The surface covered by this nanobody ran from an alanine-rich helix, across a neighbouring loop, to strands bearing aromatic and charged side chains. It belonged to a 2'-5' RNA ligase superfamily-domain-containing protein from Coleophoma.

Target sequence, possibly one domain of that protein: MQPLIITLRLNAATEAILTALRTRYFPRQLNHLSSHITLFHALPGTSQHLVSHQLQHVTSAMAAFTVQVSSPFAMGKKGVALNVVSSDIGSLHKQLLDAWKAEKIALTSQDDNVKKHAHVTVQNKVGEEVARKTLGELTAQWEPKMATAEGLRLWRYEQGGEWTFLEEFRFQDRNWARQ

Starting nanobody: QVQLQESGGGLVQAGGSLRLSCAASGGTLSNYYLAWFRQAPGKAREFAAGINWDDDSTDYEDSVKGRFTISRDNAKNTMYLQMNSLKPEDTAVYYCAAVPLLKYGGTSGLSGKAYWGKGTQVTVSS

Folding the sequences together gives this model.
Amino acid sequence: MQPLIITLRLNAATEAILTALRTRYFPRQLNHLSSHITLFHALPGTSQHLVSHQLQHVTSAMAAFTVQVSSPFAMGKKGVALNVVSSDIGSLHKQLLDAWKAEKIALTSQDDNVKKHAHVTVQNKVGEEVARKTLGELTAQWEPKMATAEGLRLWRYEQGGEWTFLEEFRFQDRNWARQ
Amino acid sequence: QVQLQESGGGLVQAGGSLRLSCAASGGTLSNYYLAWFRQAPGKAREFAAGINWDDDSTDYEDSVKGRFTISRDNAKNTMYLQMNSLKPEDTAVYYCAAVPLLKYGGTSGLSGKAYWGKGTQVTVSS
């Protein structure tokens, strides 16, 4: 059974901006995806119903929150990413991780600990000098941008690097000024 | 597979107006976010305006708010950018993009791939 992936959904305009960066910097022949912020990389495909249920449960009880798409950094020797900063990401990730552990879902080493850093990959699988040039360009040109985290997406990994979209789960609106 | 073609670019004096079109063929735009990006000489490509094809919500970069209006005609499968009060700083190649929204509905086979037009030049003379 193919593994499952969970990503954070941002507001559409920000996702379009980040996807444009991937179009520019990610090798064209390998660029199978729009921009994404991965929270869980390889959950067991056999757990899809349980995962979907917990995603719905958590998102129905959580309001949309602000993140900052922040500074670029080297992602190993072969890529560049942007930091995605918010304490709410850590809280969300911990809540989901605790739920997976309570349900005894088999976790890989990528997914079995609290995520300390979120990021969006702009470039990967390039030569080291290409990655260094990209990092220099983004450091000079990228200004940190505020964005809204609006929900979560569930995907199935496909061989060849494509992901099949399965389901979306929306956070609640923030409308406290009227209550 | 979606194909996008921009039109309506040209030369205009500062204070003037232009209307850009982005026509889509080869597929429906449901489940896509449509956007205009622009790239000035020597600068990075930047977001200008976008529209959610499913709910008509719109977004604008601060530098164009109040001057640019994005709209769509679903029957013609076409997005528009009305650009008023043009400034020399608006001179750029304008690109149309279609980025998947990926909504609940279980559309297997959607890969999250974005589509781009080839761009149309807008030149604003002082």

The structures and binding changes described here were all predicted by a model rather than measured. Numbering is sequential along each chain and follows no antibody scheme.

At the start, binder residues Tyr33, Phe37, Phe47, Asp59, Val99 and Trp116 lay along the target helix between Ala12 and Thr23. The binder's CDR3 reached the strands through Leu101, Leu102 and Tyr104, and hydrogen-bonded to the target loop through Gly112. Each trial was compared with the baseline, meaning the best design up to that point.

## Trial 1: Tyr33Lys and Gly106Asn

In the model, Tyr33Lys and Gly106Asn together made the binder far less sticky toward the target. Tyr33, in CDR1, had rested against target Ala12, Ala13 and Ala16, while Gly106 in CDR3 had no consistent partner. The variant could not be placed reliably. A charged lysine is plausibly a poor cover for alanine methyl groups, but this trial could not separate the two substitutions.

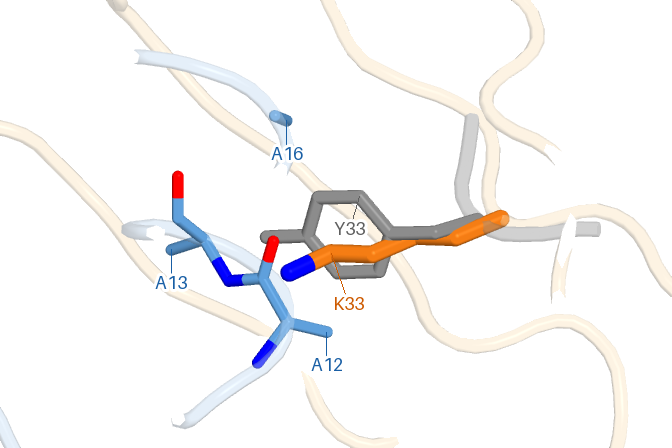
Tyr33Lys laid onto the earlier pose, with the old side chain gray, the new one orange, and target Ala12, Ala13 and Ala16 blue. The close-ups each come from a single predicted structure, whose polar contacts are dashed; a bond that most other predictions lack is treated as absent in the text.

## Trial 2: Ser111Val

The model suggested that Ser111Val left affinity far lower than before. This CDR3 serine had only grazed target His32, Leu33, Glu162 and Trp163, and with valine no dependable binding position emerged. Such light contacts do not explain so large a drop, although the loop's shape may have depended on the serine.

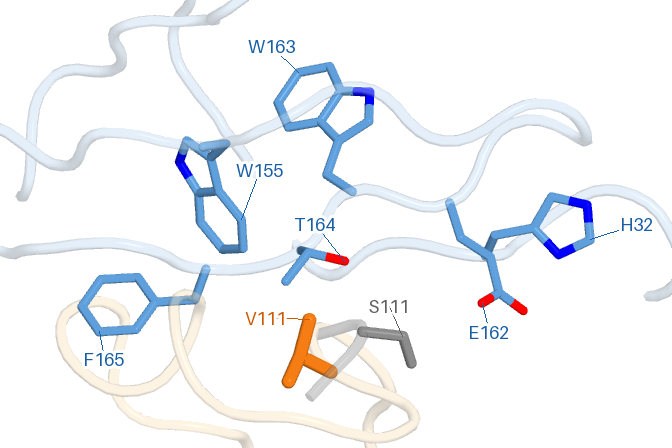
Ser111Val laid onto the earlier pose, near target His32, Trp155, Glu162 and Trp163.

## Trial 3: Gly112Ser

With Gly112Ser, the binder was expected to bind much less tightly. Gly112 had used its backbone to hydrogen-bond with target Ser34, including a main-chain pairing, whereas the variant's placement was uncertain. Glycine allows close approaches and unusual backbone angles, so even a small side chain may have disturbed this part of CDR3.

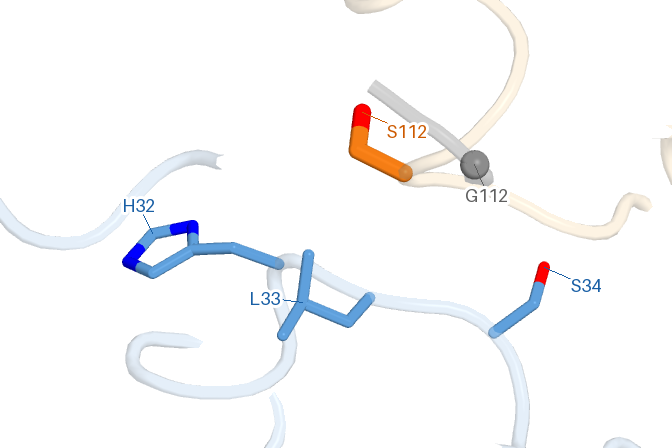
Gly112Ser beside target His32, Leu33 and Ser34.

## Trial 4: Leu101Thr

Once Leu101Thr was made, binding was predicted to be poorer. The backbone of this CDR3 leucine had hydrogen-bonded to target Arg153, and threonine kept that bond while adding a backbone bond to target Arg9. The contacts therefore do not explain the decline, and they show that an extra hydrogen bond need not improve a design.

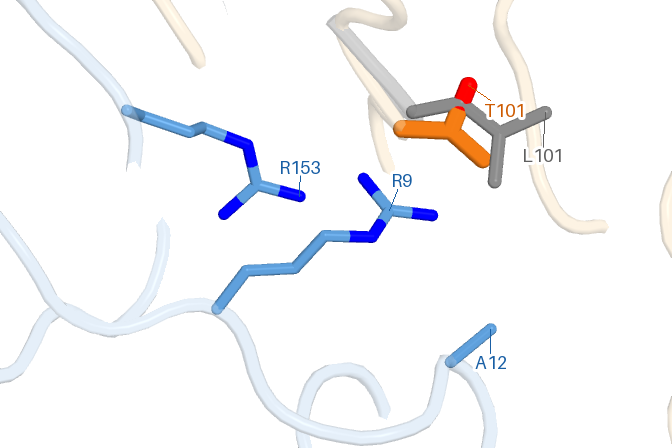
Leu101Thr with target Arg9, Ala12 and Arg153.

## Trial 5: Ser111Gly

The binder was changed by Ser111Gly, and a severe impairment of predicted binding followed. The serine's faint contacts with the target loop and with target Glu162 and Trp163 gave way to a complex the model could not settle. Since removing the side chain hurt, as enlarging it had, crowding alone seemed an unlikely cause. The serine may have helped to organize CDR3.

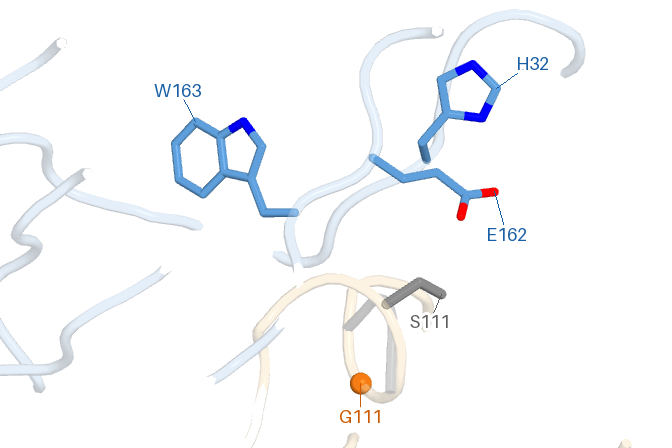
Ser111Gly laid onto the earlier pose, with target His32, Glu162 and Trp163.

## Trial 6: Ala114Asn

As modelled, Ala114Asn rendered the binder much less sticky. Ala114, late in CDR3, had just brushed target Thr19 and Ser34, between the helix and the loop. The variant gave no trustworthy arrangement to inspect, so it is only an inference that the larger, polar amide fitted that space badly.

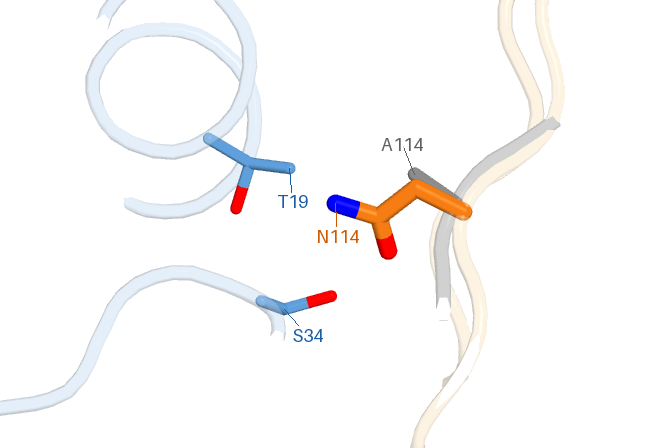
Ala114Asn laid onto the earlier pose, next to target Thr19 and Ser34.

## Trial 7: Tyr104Gly

The model indicated that Tyr104Gly lowered affinity. The CDR3 tyrosine had leaned on target Glu167, while glycine merely skimmed target Phe165. Binder Leu102 and Leu110 gained contacts with the target loop, but the backbone hydrogen bonds from binder Leu101 to target Arg153 and from binder Gly112 to target Ser34 disappeared. Glycine's flexibility may have let CDR3 relax into a less useful shape.

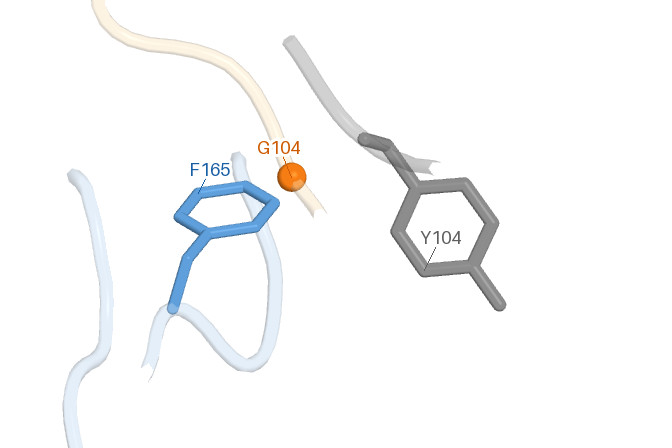
Tyr104Gly near target Phe165, with the old binder laid onto the new pose.

## Trial 8: Ser111Tyr

Carrying Ser111Tyr, the binder was expected to hold on far less tightly. Serine had sat lightly against target His32, Leu33, Glu162 and Trp163, and the tyrosine variant could not be positioned with confidence. A hydroxyl on a large ring was apparently no replacement. Taken with valine and glycine, this suggested that the position needed serine's combination of small size and polarity.

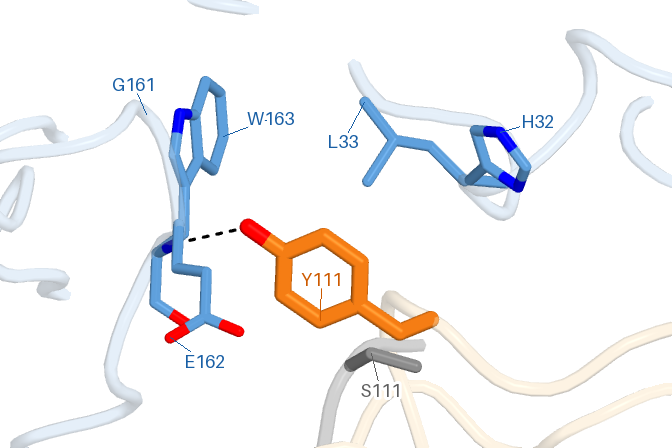
Ser111Tyr among target His32, Leu33, Gly161, Glu162 and Trp163.

## Trial 9: Leu102Pro and Tyr104Ser

When Leu102Pro and Tyr104Ser were made together, predicted binding was better. Proline sat against target Arg153, Trp155 and Phe165, as leucine had. Serine gave up the tyrosine's packing against target Glu167 and only lightly met target Phe165 and Leu166. Binder Leu101 and Gly112 lost their backbone hydrogen bonds, while the backbone of binder Ser111 gained one to target Ser34.

Proline packs well against aromatic rings and restricts the backbone, so it may have steadied CDR3, though neither substitution was tested alone. Both were carried forward, replacing the starting design as the baseline.

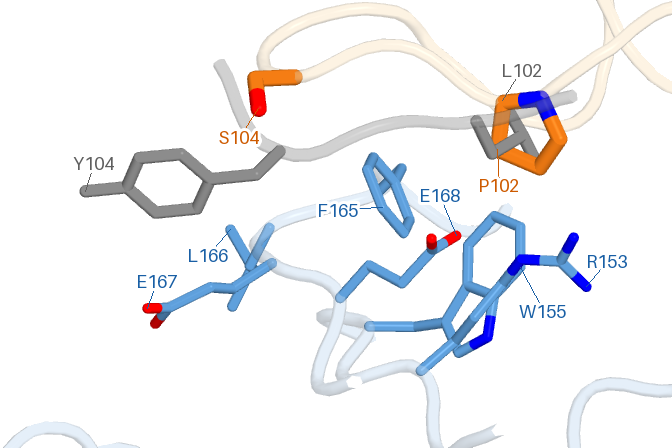
Leu102Pro and Tyr104Ser with target Arg153, Trp155, Phe165, Leu166 and Glu167.

## Trial 10: Asn52Arg

The next substitution was Asn52Arg, and the result was an enhancement of computed binding. The CDR2 asparagine had made no lasting contact, whereas arginine came close to target Arg9. Two positive charges would ordinarily repel, so that pairing does not explain the gain.

The binder also shifted, bringing its Phe37 against target Ala16 and restoring the hydrogen bonds between its Gly112 and target Ser34. The benefit may have come from this repositioning. Arg52 joined the baseline.

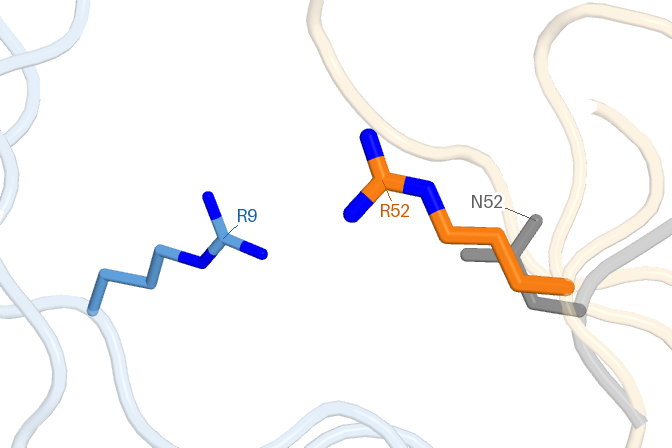
Asn52Arg and target Arg9.

## Trial 11: Asp59Trp and Gly109Gln

In the prediction, Asp59Trp with Gly109Gln left the binder far less sticky. In CDR2, tryptophan extended the aspartate's contact with target Ala13 to include Ala12. In CDR3, glutamine pressed against target Trp155, where glycine had only grazed target Trp163, Thr164 and Phe165.

The binder moved, and its Glu61 formed a salt bridge with target Lys145, its Ser104 packed against target Phe165, and its Ala114 backbone bonded to target Thr23. However, binder Phe37 left target Ala16, and binder Gly112 lost its bonds to target Ser34. Added bulk may have displaced a better fit, but the blame could not be assigned to either substitution.

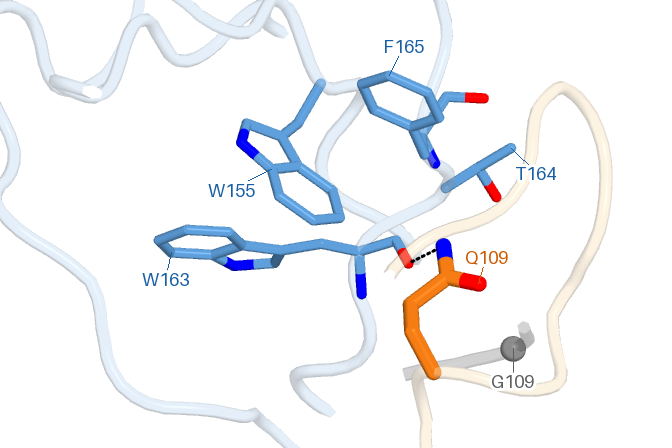
Gly109Gln with target Trp155, Trp163, Thr164 and Phe165, the old binder laid onto the new pose.

## Trial 12: Tyr33Trp

According to the model, Tyr33Trp left affinity much lower than the baseline's. Tryptophan retained the tyrosine's contacts with target Ala12 and Ala13 but missed Ala16. As the binder shifted, its Phe37 traded target Ala20 for Ala13, its Phe47 came off target Ile17, and its Asp59 came off target Ala13. The larger ring system probably could not lie on the helix without unseating its neighbours.

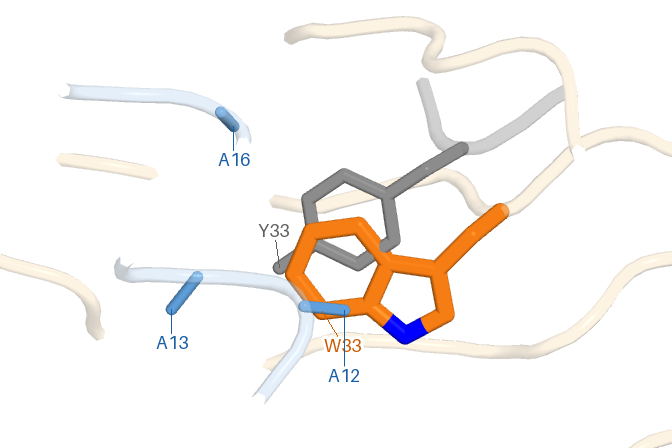
Tyr33Trp against target Ala12, Ala13 and Ala16.

## Trial 13: Asp59Gly

With Asp59Gly, looser binding was expected. Aspartate had packed against target Ala13, which glycine scarcely reached, and the binder again changed position. Its Pro100 gained packing with target Thr19 and a backbone bond to target Ser34. Its Gly112 bonded to target Thr23 but lost the main-chain pairing with Ser34, while its Phe37 and Pro102 parted from target Ala16 and Phe165, respectively. The medium-sized aspartate may have helped set the binder's position along the helix.

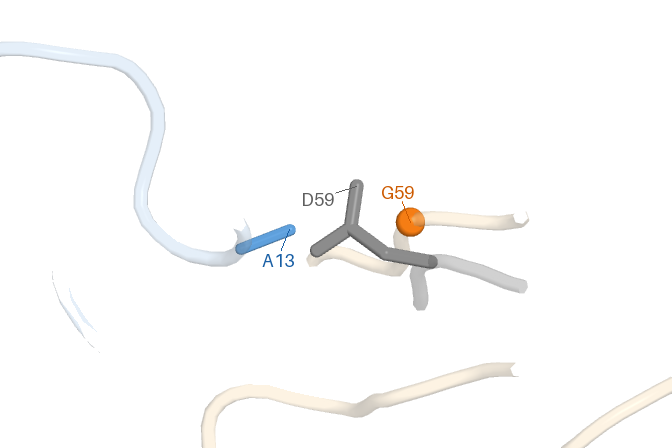
Asp59Gly beside target Ala13.

## Trial 14: Val99Phe

With Val99Phe in place, binding was predicted to be better. In the baseline, this CDR3 valine packed only against target Ala16, whereas phenylalanine spanned Ala16 and Thr19. The broad ring plausibly covered their methyl groups more fully. Binder Leu110 also gained contact with target Trp155, although binder Phe37 left Ala16 and binder Trp116 lost its hydrogen bond to target Thr23. Phe99 was kept in the baseline.

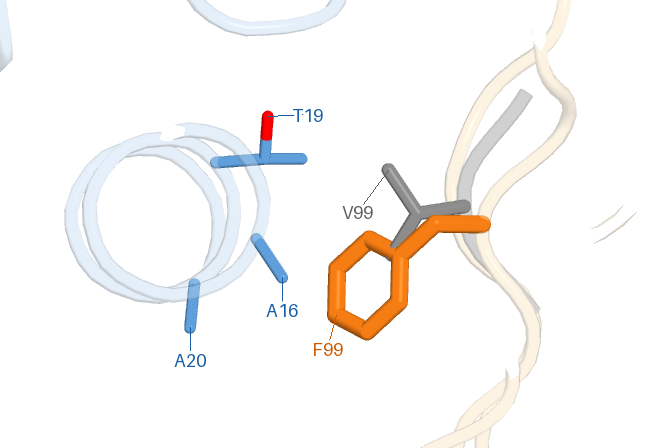
Val99Phe with target Ala16, Thr19 and Ala20.

## Trial 15: Tyr33Gln

The binder received Tyr33Gln, and what followed was a large loss of predicted binding. Tyrosine had still covered target Ala12, Ala13 and Ala16, but with glutamine the model found no convincing placement. Alongside tryptophan, and less directly the paired lysine trial, this suggested that the patch suited a flat ring of tyrosine's size.

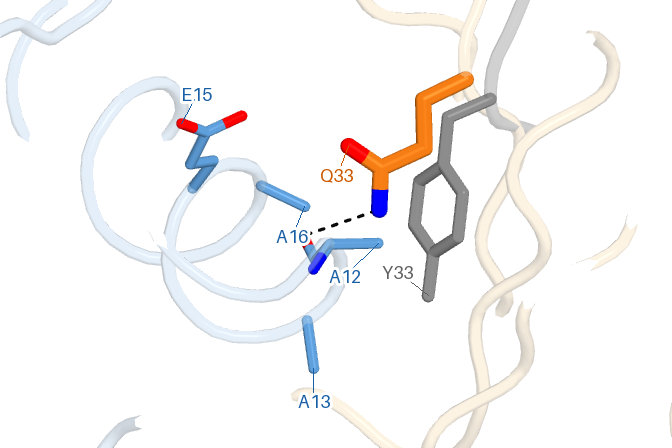
Tyr33Gln near target Ala12, Ala13, Glu15 and Ala16.

## Trial 16: Ser108Leu

In the model, Ser108Leu left the binder about as sticky as before. The CDR3 serine had brushed target Trp163, and leucine made similarly slight contact with target Thr164, suggesting a peripheral position. Binder Leu110 lost its packing against target Trp155 and Trp163 without an evident net cost. The baseline stayed unchanged.

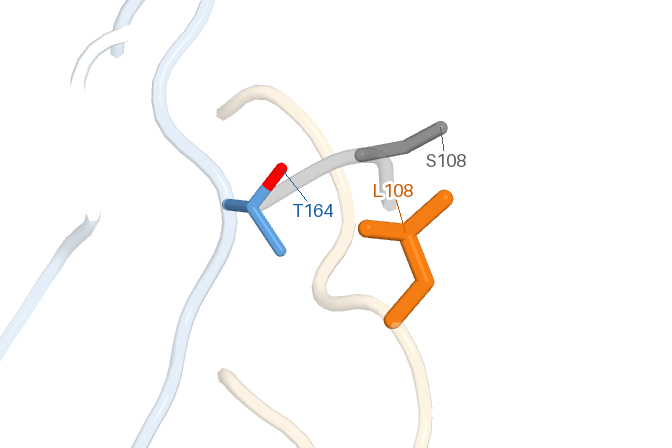
Ser108Leu near target Thr164, with the old binder laid onto the new pose.

## What this target wants from a binder

The best design carried Asn52Arg, Val99Phe, Leu102Pro and Tyr104Ser. It was predicted to bind far better than the starting nanobody, with a confidently modelled interface.

Final sequence: QVQLQESGGGLVQAGGSLRLSCAASGGTLSNYYLAWFRQAPGKAREFAAGIRWDDDSTDYEDSVKGRFTISRDNAKNTMYLQMNSLKPEDTAVYYCAAFPLPKSGGTSGLSGKAYWGKGTQVTVSS

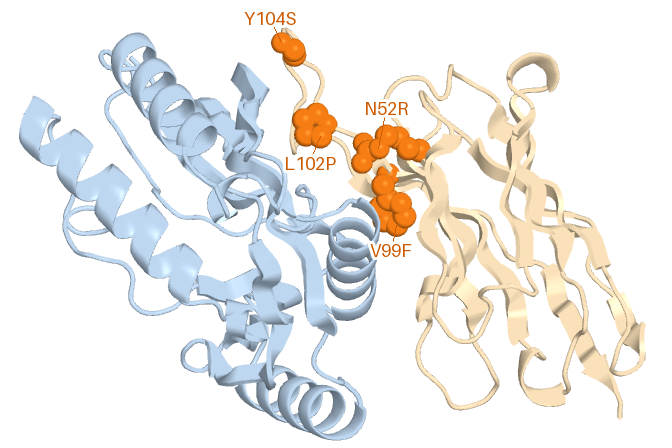
The whole final complex, with the target pale blue, the binder pale orange, and side chains that differ from the start as orange spheres.

The predictions favored a closely fitted aromatic cover for the target helix. Binder Tyr33 lay over target Ala12, Ala13 and Ala16, and binder Phe99 over Ala16 and Thr19. Framework residues Phe37, Phe47 and Trp116 completed that cover, though they were never varied. In CDR2, aspartate was preferred to glycine at 59, and arginine to asparagine at 52 despite the nearby like charge.

On the target's strands and loop, the favored design used nonpolar CDR3 side chains, with Pro102 (introduced together with Ser104) against target Arg153, Trp155 and Phe165, and Leu110 against target Leu33, His36, Trp155 and Trp163. The predictions also favored keeping binder Leu101 and the small residues Ser111, Gly112 and Ala114, with the Gly112 backbone bonded to target Ser34. They argued against replacing binder Tyr33 or Ser111, enlarging positions 112 or 114, putting glycine at 59 or 104, and adding bulk at 59 and 109 together.